# Nanobody substitutions against a UL30 family ribosomal protein

The target was a UL30 family ribosomal protein from Candidatus Parvarchaeota, possibly a single domain of it: MEKICAVRIRSIIRANASVRRAVVALNLKKQNNCVILDKNPAIIGLLRQSEGVVTYGELNKETAAKLIGRALKQRGKKVEDLNAFIDSFFEGNAKLQDIGLKNLFRMHPPRGGFGRKGKSVPFKAGGSIGYRKEKINELLNRMM

The starting nanobody, numbered sequentially like the target, was: EVQLVESGGGLVQAGGSLRLSCVASGINIENTLMAWYRQPPGNERDWVATIFEDYIRYADSVKGRFTVSRDNAKNTLYLQMNSLEPEDTATYYCWDPYEQIWGQGTLVTVSS

All structures and binding outcomes here were computed by a prediction model, and none was measured experimentally.

## 1. Phe52Leu

With Phe52Leu in CDR2, the nanobody was predicted to bind much more weakly than its parent, the starting design. The phenylalanine had rested against Arg21, Val24 and Ala25 on a target helix, whereas leucine reached only Ala25. A broad ring probably covered this surface in a way the smaller, branched side chain could not. Phe52 stayed.

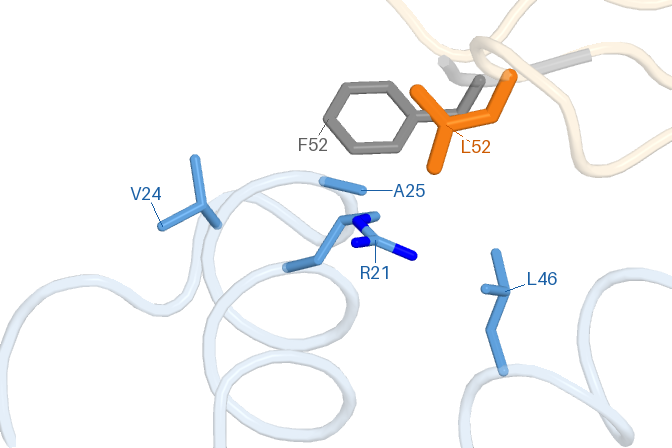
Phe52Leu near target Arg21, Val24, Ala25 and Leu46, with the old side chain gray, the new one orange and target residues blue. Here and below, any dashes link polar atoms that lie close in one sampled model; the discussion ignores those that don't recur across predictions.

## 2. Ile101Asn

Ile101Asn, in CDR3, gave tighter predicted binding, and this candidate became the parent. Isoleucine had lain against the target's Lys95 and Gln97. Asparagine stayed against Lys95 and also hydrogen-bonded to it, while binder Tyr98 gained a backbone-to-backbone hydrogen bond with target Asn103. An amide seemed a better match for these polar neighbors than a hydrocarbon.

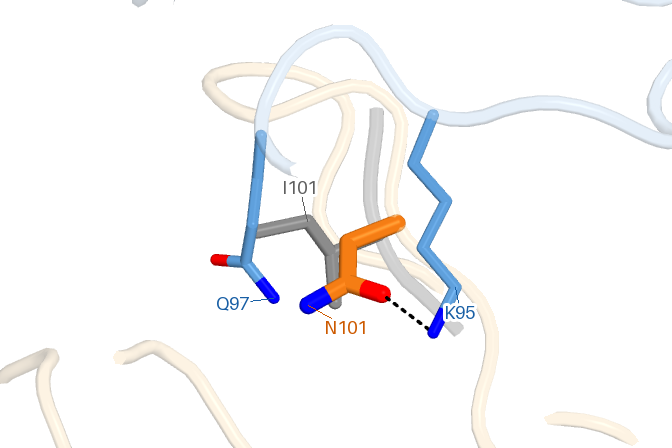
Ile101Asn beside target Lys95 and Gln97.

## 3. Tyr55Trp

The Tyr55Trp candidate, altered in CDR2, was predicted to bind far more weakly and was dropped. Tyrosine had contacted target Arg21, Ala42 and Leu46 and hydrogen-bonded to the Ala42 backbone. Tryptophan still touched Ala42 and Leu46 but lost both Arg21 and the hydrogen bond. Extra aromatic bulk apparently could not replace tyrosine's shape and hydroxyl group.

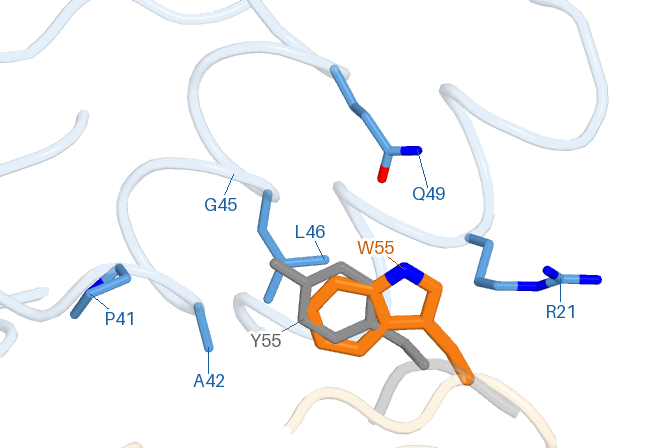
Tyr55Trp among target Arg21, Ala42 and Leu46.

## 4. Tyr98Gln

Tyr98Gln in CDR3 tightened predicted binding and was carried forward. Tyrosine had hydrogen-bonded to target Asn27. Glutamine remained against Asn27 but bonded instead to the backbone of target Val24 and Ala25, and its own backbone still bonded to target Asn103. Next door, binder Glu99 gained a hydrogen bond to the Asn103 backbone. The slimmer, flexible amide may have reached the helix backbone more easily than the ring could.

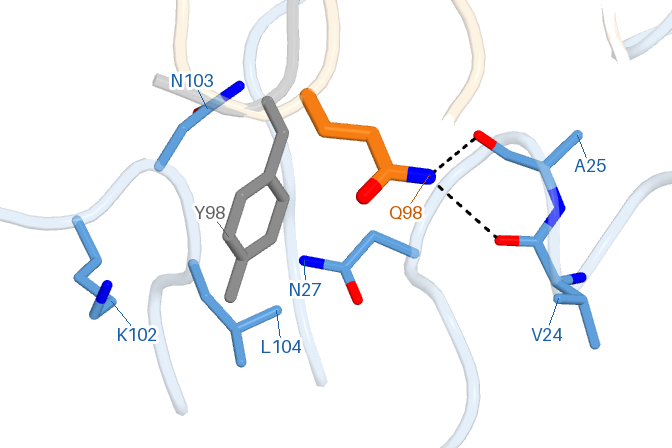
Tyr98Gln with target Val24, Ala25, Asn27 and Asn103.

## 5. Arg57Lys

Predicted binding was about the same after Arg57Lys in CDR2, so the parent was retained. Lysine leaned on target Ala42 just as arginine had. Both are long and positively charged, which suggested that arginine's guanidinium group was not specifically required.

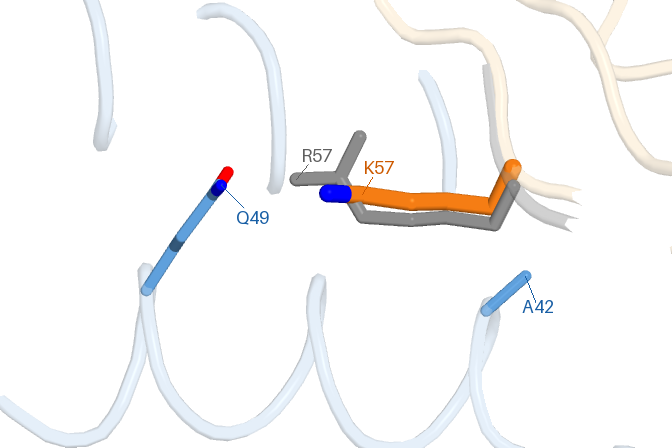
Arg57Lys near target Ala42 and Gln49.

## 6. Tyr55Gly

Tyr55Gly was predicted to bind much more weakly than the parent. Glycine made no lasting contact with the target, giving up tyrosine's hydrogen bond to the Ala42 backbone and its packing against Ala42 and Leu46. Removing the side chain likely left this nonpolar patch uncovered.

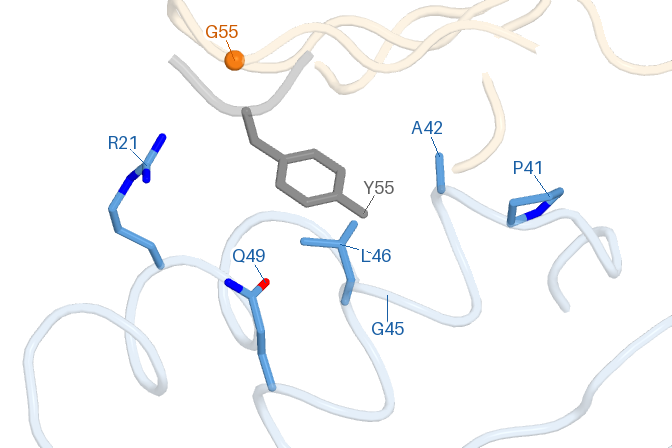
Tyr55Gly facing target Ala42, Gly45 and Leu46.

## 7. Glu99Asp

The CDR3 substitution Glu99Asp left predicted binding essentially unchanged and was not kept. Glutamate had hydrogen-bonded to the backbone of target Asn103, while the shorter aspartate only grazed target Leu96, Lys102 and Asn103. Binder Gln100 regained an earlier hydrogen bond to the target's Ile36 backbone. Either that compensated, or the glutamate's bond had contributed little.

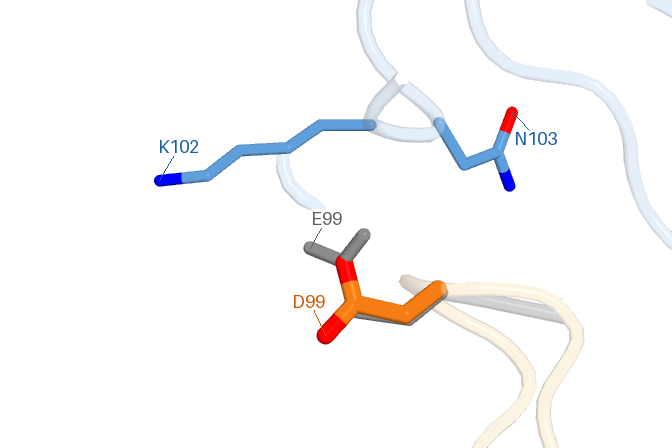
Glu99Asp next to target Lys102 and Asn103.

## 8. Tyr55Pro

With Tyr55Pro, predicted binding was far weaker, and the tyrosine was kept. Proline held none of its contacts with target Ala42 and Leu46. Nearby, binder Phe52 lost target Val24, and binder Asp54 lost its salt bridge to target Arg21. Proline restricts the backbone, so it may have distorted CDR2 as well as removing the aromatic ring and hydroxyl.

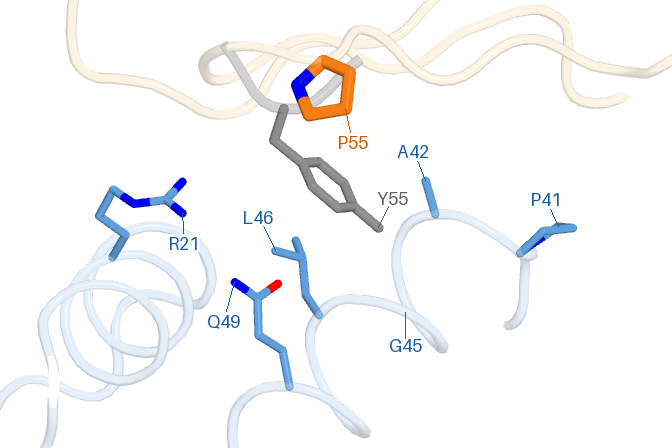
Tyr55Pro near target Arg21, Ala42 and Leu46.

## 9. Arg57Ala

Arg57Ala weakened predicted binding greatly and was discarded. Where arginine had rested against target Ala42, alanine hardly reached it. Since lysine had been tolerated, length, positive charge or both probably mattered here, although this one contact did not fully explain so large a loss.

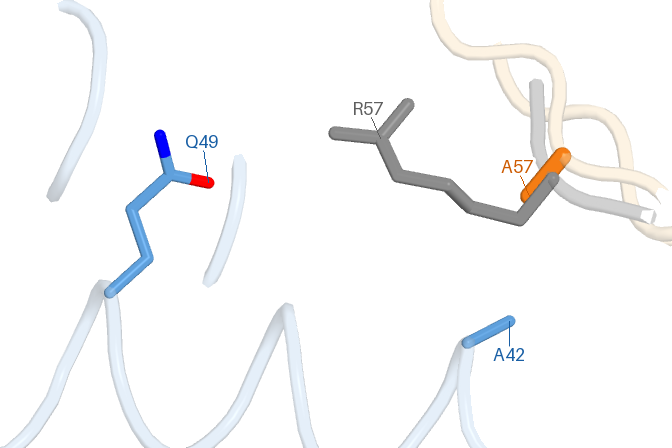
Arg57Ala alongside target Ala42 and Gln49.

## 10. Glu99Ser/Gln100Lys/Asn101Glu

The CDR3 combination Glu99Ser/Gln100Lys/Asn101Glu was predicted to bind much more weakly and was set aside. The model could not place this candidate reliably, so its contacts were unknown. In the parent, Glu99 had bonded to the target's Asn103 backbone, Gln100 to target Lys3 while touching Phe89, and Asn101 to target Lys95 and Gln97. A lysine near Lys3 might have been repelled, but no single substitution could be blamed.

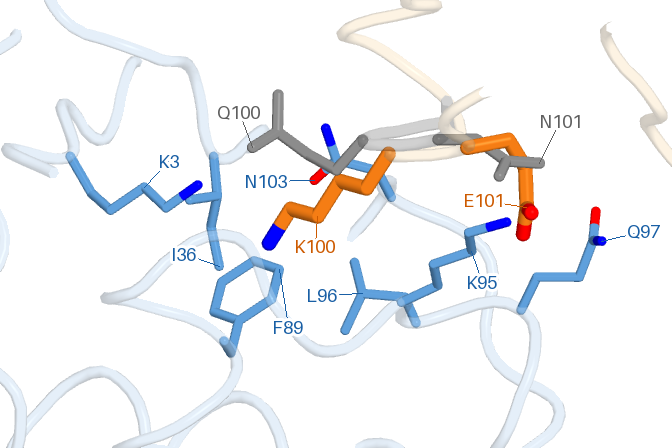
Gln100Lys and Asn101Glu laid onto the parent's pose, near target Lys3, Phe89, Lys95 and Gln97.

## 11. Thr32Val/Pro97Gln/Gln100Leu

Thr32Val/Pro97Gln/Gln100Leu was predicted to bind more tightly, and all three substitutions passed into the new parent. Position 32, in CDR1, had no persistent target contact before or after. In CDR3, Pro97 had made a backbone hydrogen bond to target Asn103, whereas the new glutamine lay against target Ile43.

Leu100 gave up glutamine's hydrogen bond to target Lys3, kept target Phe89 and added Ile36 and Asn103. Binder Gln98 meanwhile lost its bond to the target's Ala25 backbone. Leucine plausibly suited the hydrophobic Ile36 and Phe89, but the gain could only be credited to the combination.

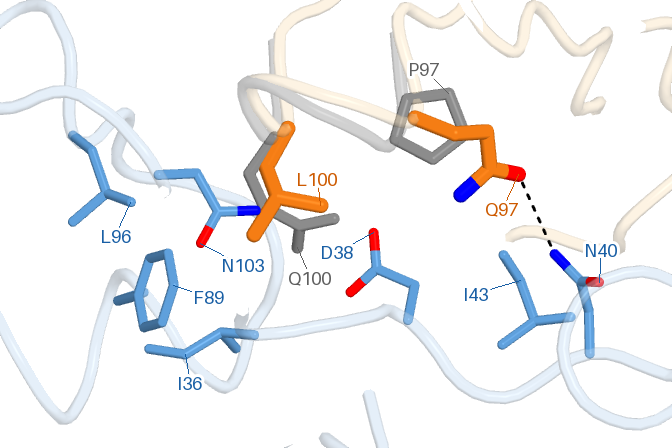
Pro97Gln and Gln100Leu with target Ile36, Ile43, Phe89 and Asn103.

## 12. Leu100Ile

Leu100Ile made no appreciable difference to predicted binding, so leucine stayed. Isoleucine kept target Phe89 and Asn103 but traded Ile36 for Leu96, with which it also formed a backbone-to-backbone hydrogen bond. The site appeared to accommodate either branching pattern in a hydrophobic side chain of this size.

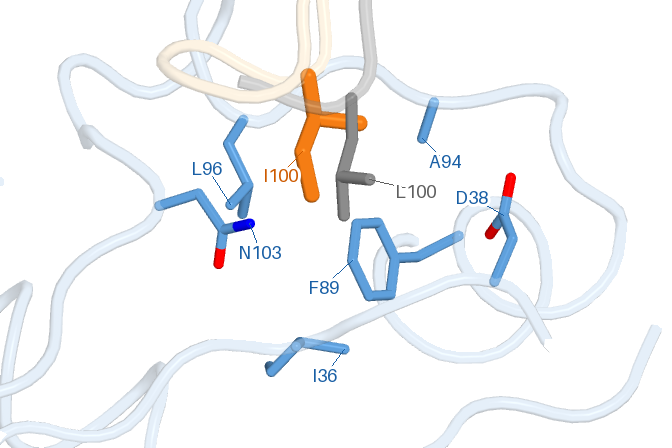
Leu100Ile among target Ile36, Phe89, Leu96 and Asn103.

## 13. Leu33Pro/Arg57Gly/Asn101Ile

For Leu33Pro/Arg57Gly/Asn101Ile, predicted binding was far weaker, and the parent stood. In CDR1, Pro33 touched target Ala25 in place of Leu46. Gly57 lost target Ala42, and Ile101 lay against target Lys95 and Gln97 without asparagine's hydrogen bonds. Binder Phe52 also lost target Arg21 and Val24, and the Arg21 salt bridge moved from binder Asp54 to Glu53.

Shortening residue 57 and having isoleucine at 101 had each looked unfavorable earlier, so the proline's own effect remained unclear.

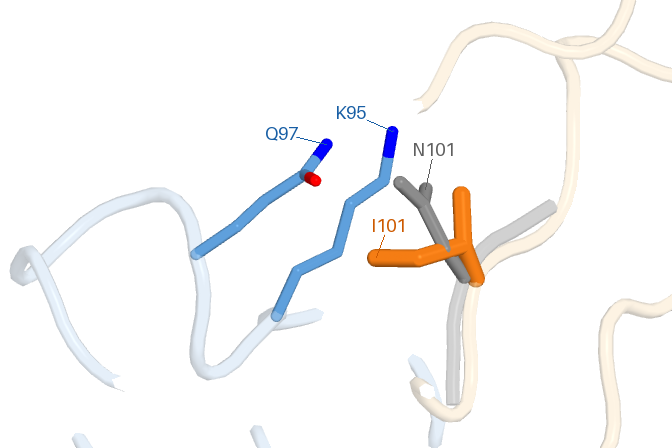
Asn101Ile beside target Lys95 and Gln97.

## 14. Leu33Thr

The Leu33Thr candidate was predicted to bind about as tightly as the parent and was not adopted. Leucine's contact with target Leu46 gave way to a hydrogen bond from threonine to the target's Ala25 backbone. The polar interaction may have roughly offset the hydrophobic one it replaced.

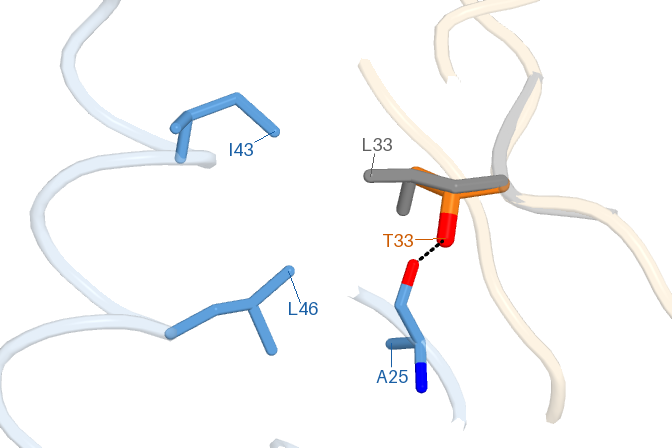
Leu33Thr near target Ala25, Ile43 and Leu46.

## 15. Leu33Arg

Leu33Arg led to much weaker predicted binding and was rejected. No dependable binding arrangement emerged, so arginine's contacts could not be compared with leucine's against target Leu46. Given that leucine and threonine both fitted, a long, charged side chain was probably hard to accommodate beside this largely nonpolar surface.

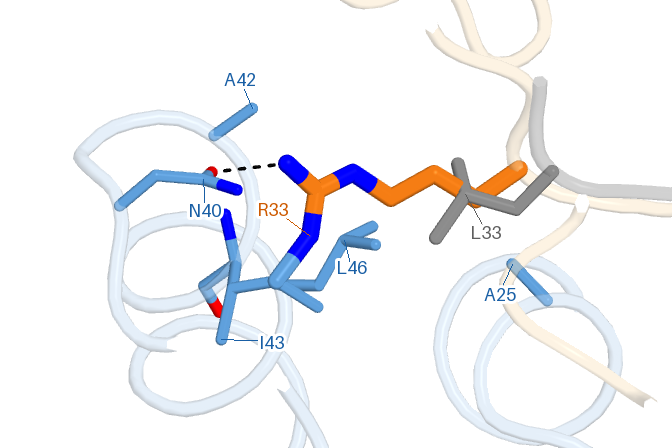
Leu33Arg with target Ala25, Ala42, Ile43 and Leu46.

## What the predictions favored

The best design was candidate 11, carrying Thr32Val/Pro97Gln/Tyr98Gln/Gln100Leu/Ile101Asn. It had a confidently modelled interface and was predicted to bind far more tightly than the starting nanobody.

Its sequence was: EVQLVESGGGLVQAGGSLRLSCVASGINIENVLMAWYRQPPGNERDWVATIFEDYIRYADSVKGRFTVSRDNAKNTLYLQMNSLEPEDTATYYCWDQQELNWGQGTLVTVSS

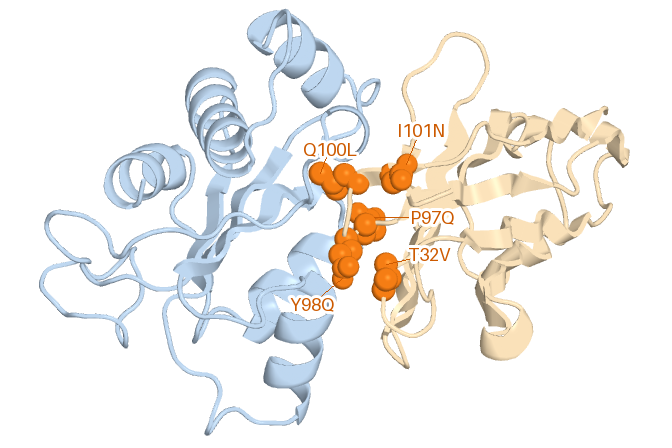
The final complex, with the target pale blue, the binder pale orange and side chains that differ from the start as orange spheres.

Against the target's helices, the predictions favored leaving CDR2 intact. Binder Phe52 covered target Arg21, Val24 and Ala25, with binder Asp54 supplying a salt bridge to Arg21. Binder Tyr55 combined packing against target Ala42 and Leu46 with a backbone hydrogen bond to Ala42. Position 57 preferred a long, basic side chain, and position 33 accepted an uncharged leucine or threonine. Framework residues Tyr37, Trp47 and Trp102 also met the target but were never varied.

In CDR3, the predictions favored amides at binder position 98, beside target Asn27, and at 101, beside target Lys95 and Gln97. Glutamate and aspartate served equally at 99. Leucine or isoleucine fitted at 100 against target Phe89, although leucine's benefit was never separated from those of binder Val32 and Gln97.

The modelled results argued against leucine at 52, tryptophan, glycine or proline at 55, alanine at 57, arginine at 33, and the combined Glu99Ser/Gln100Lys/Asn101Glu substitution in CDR3.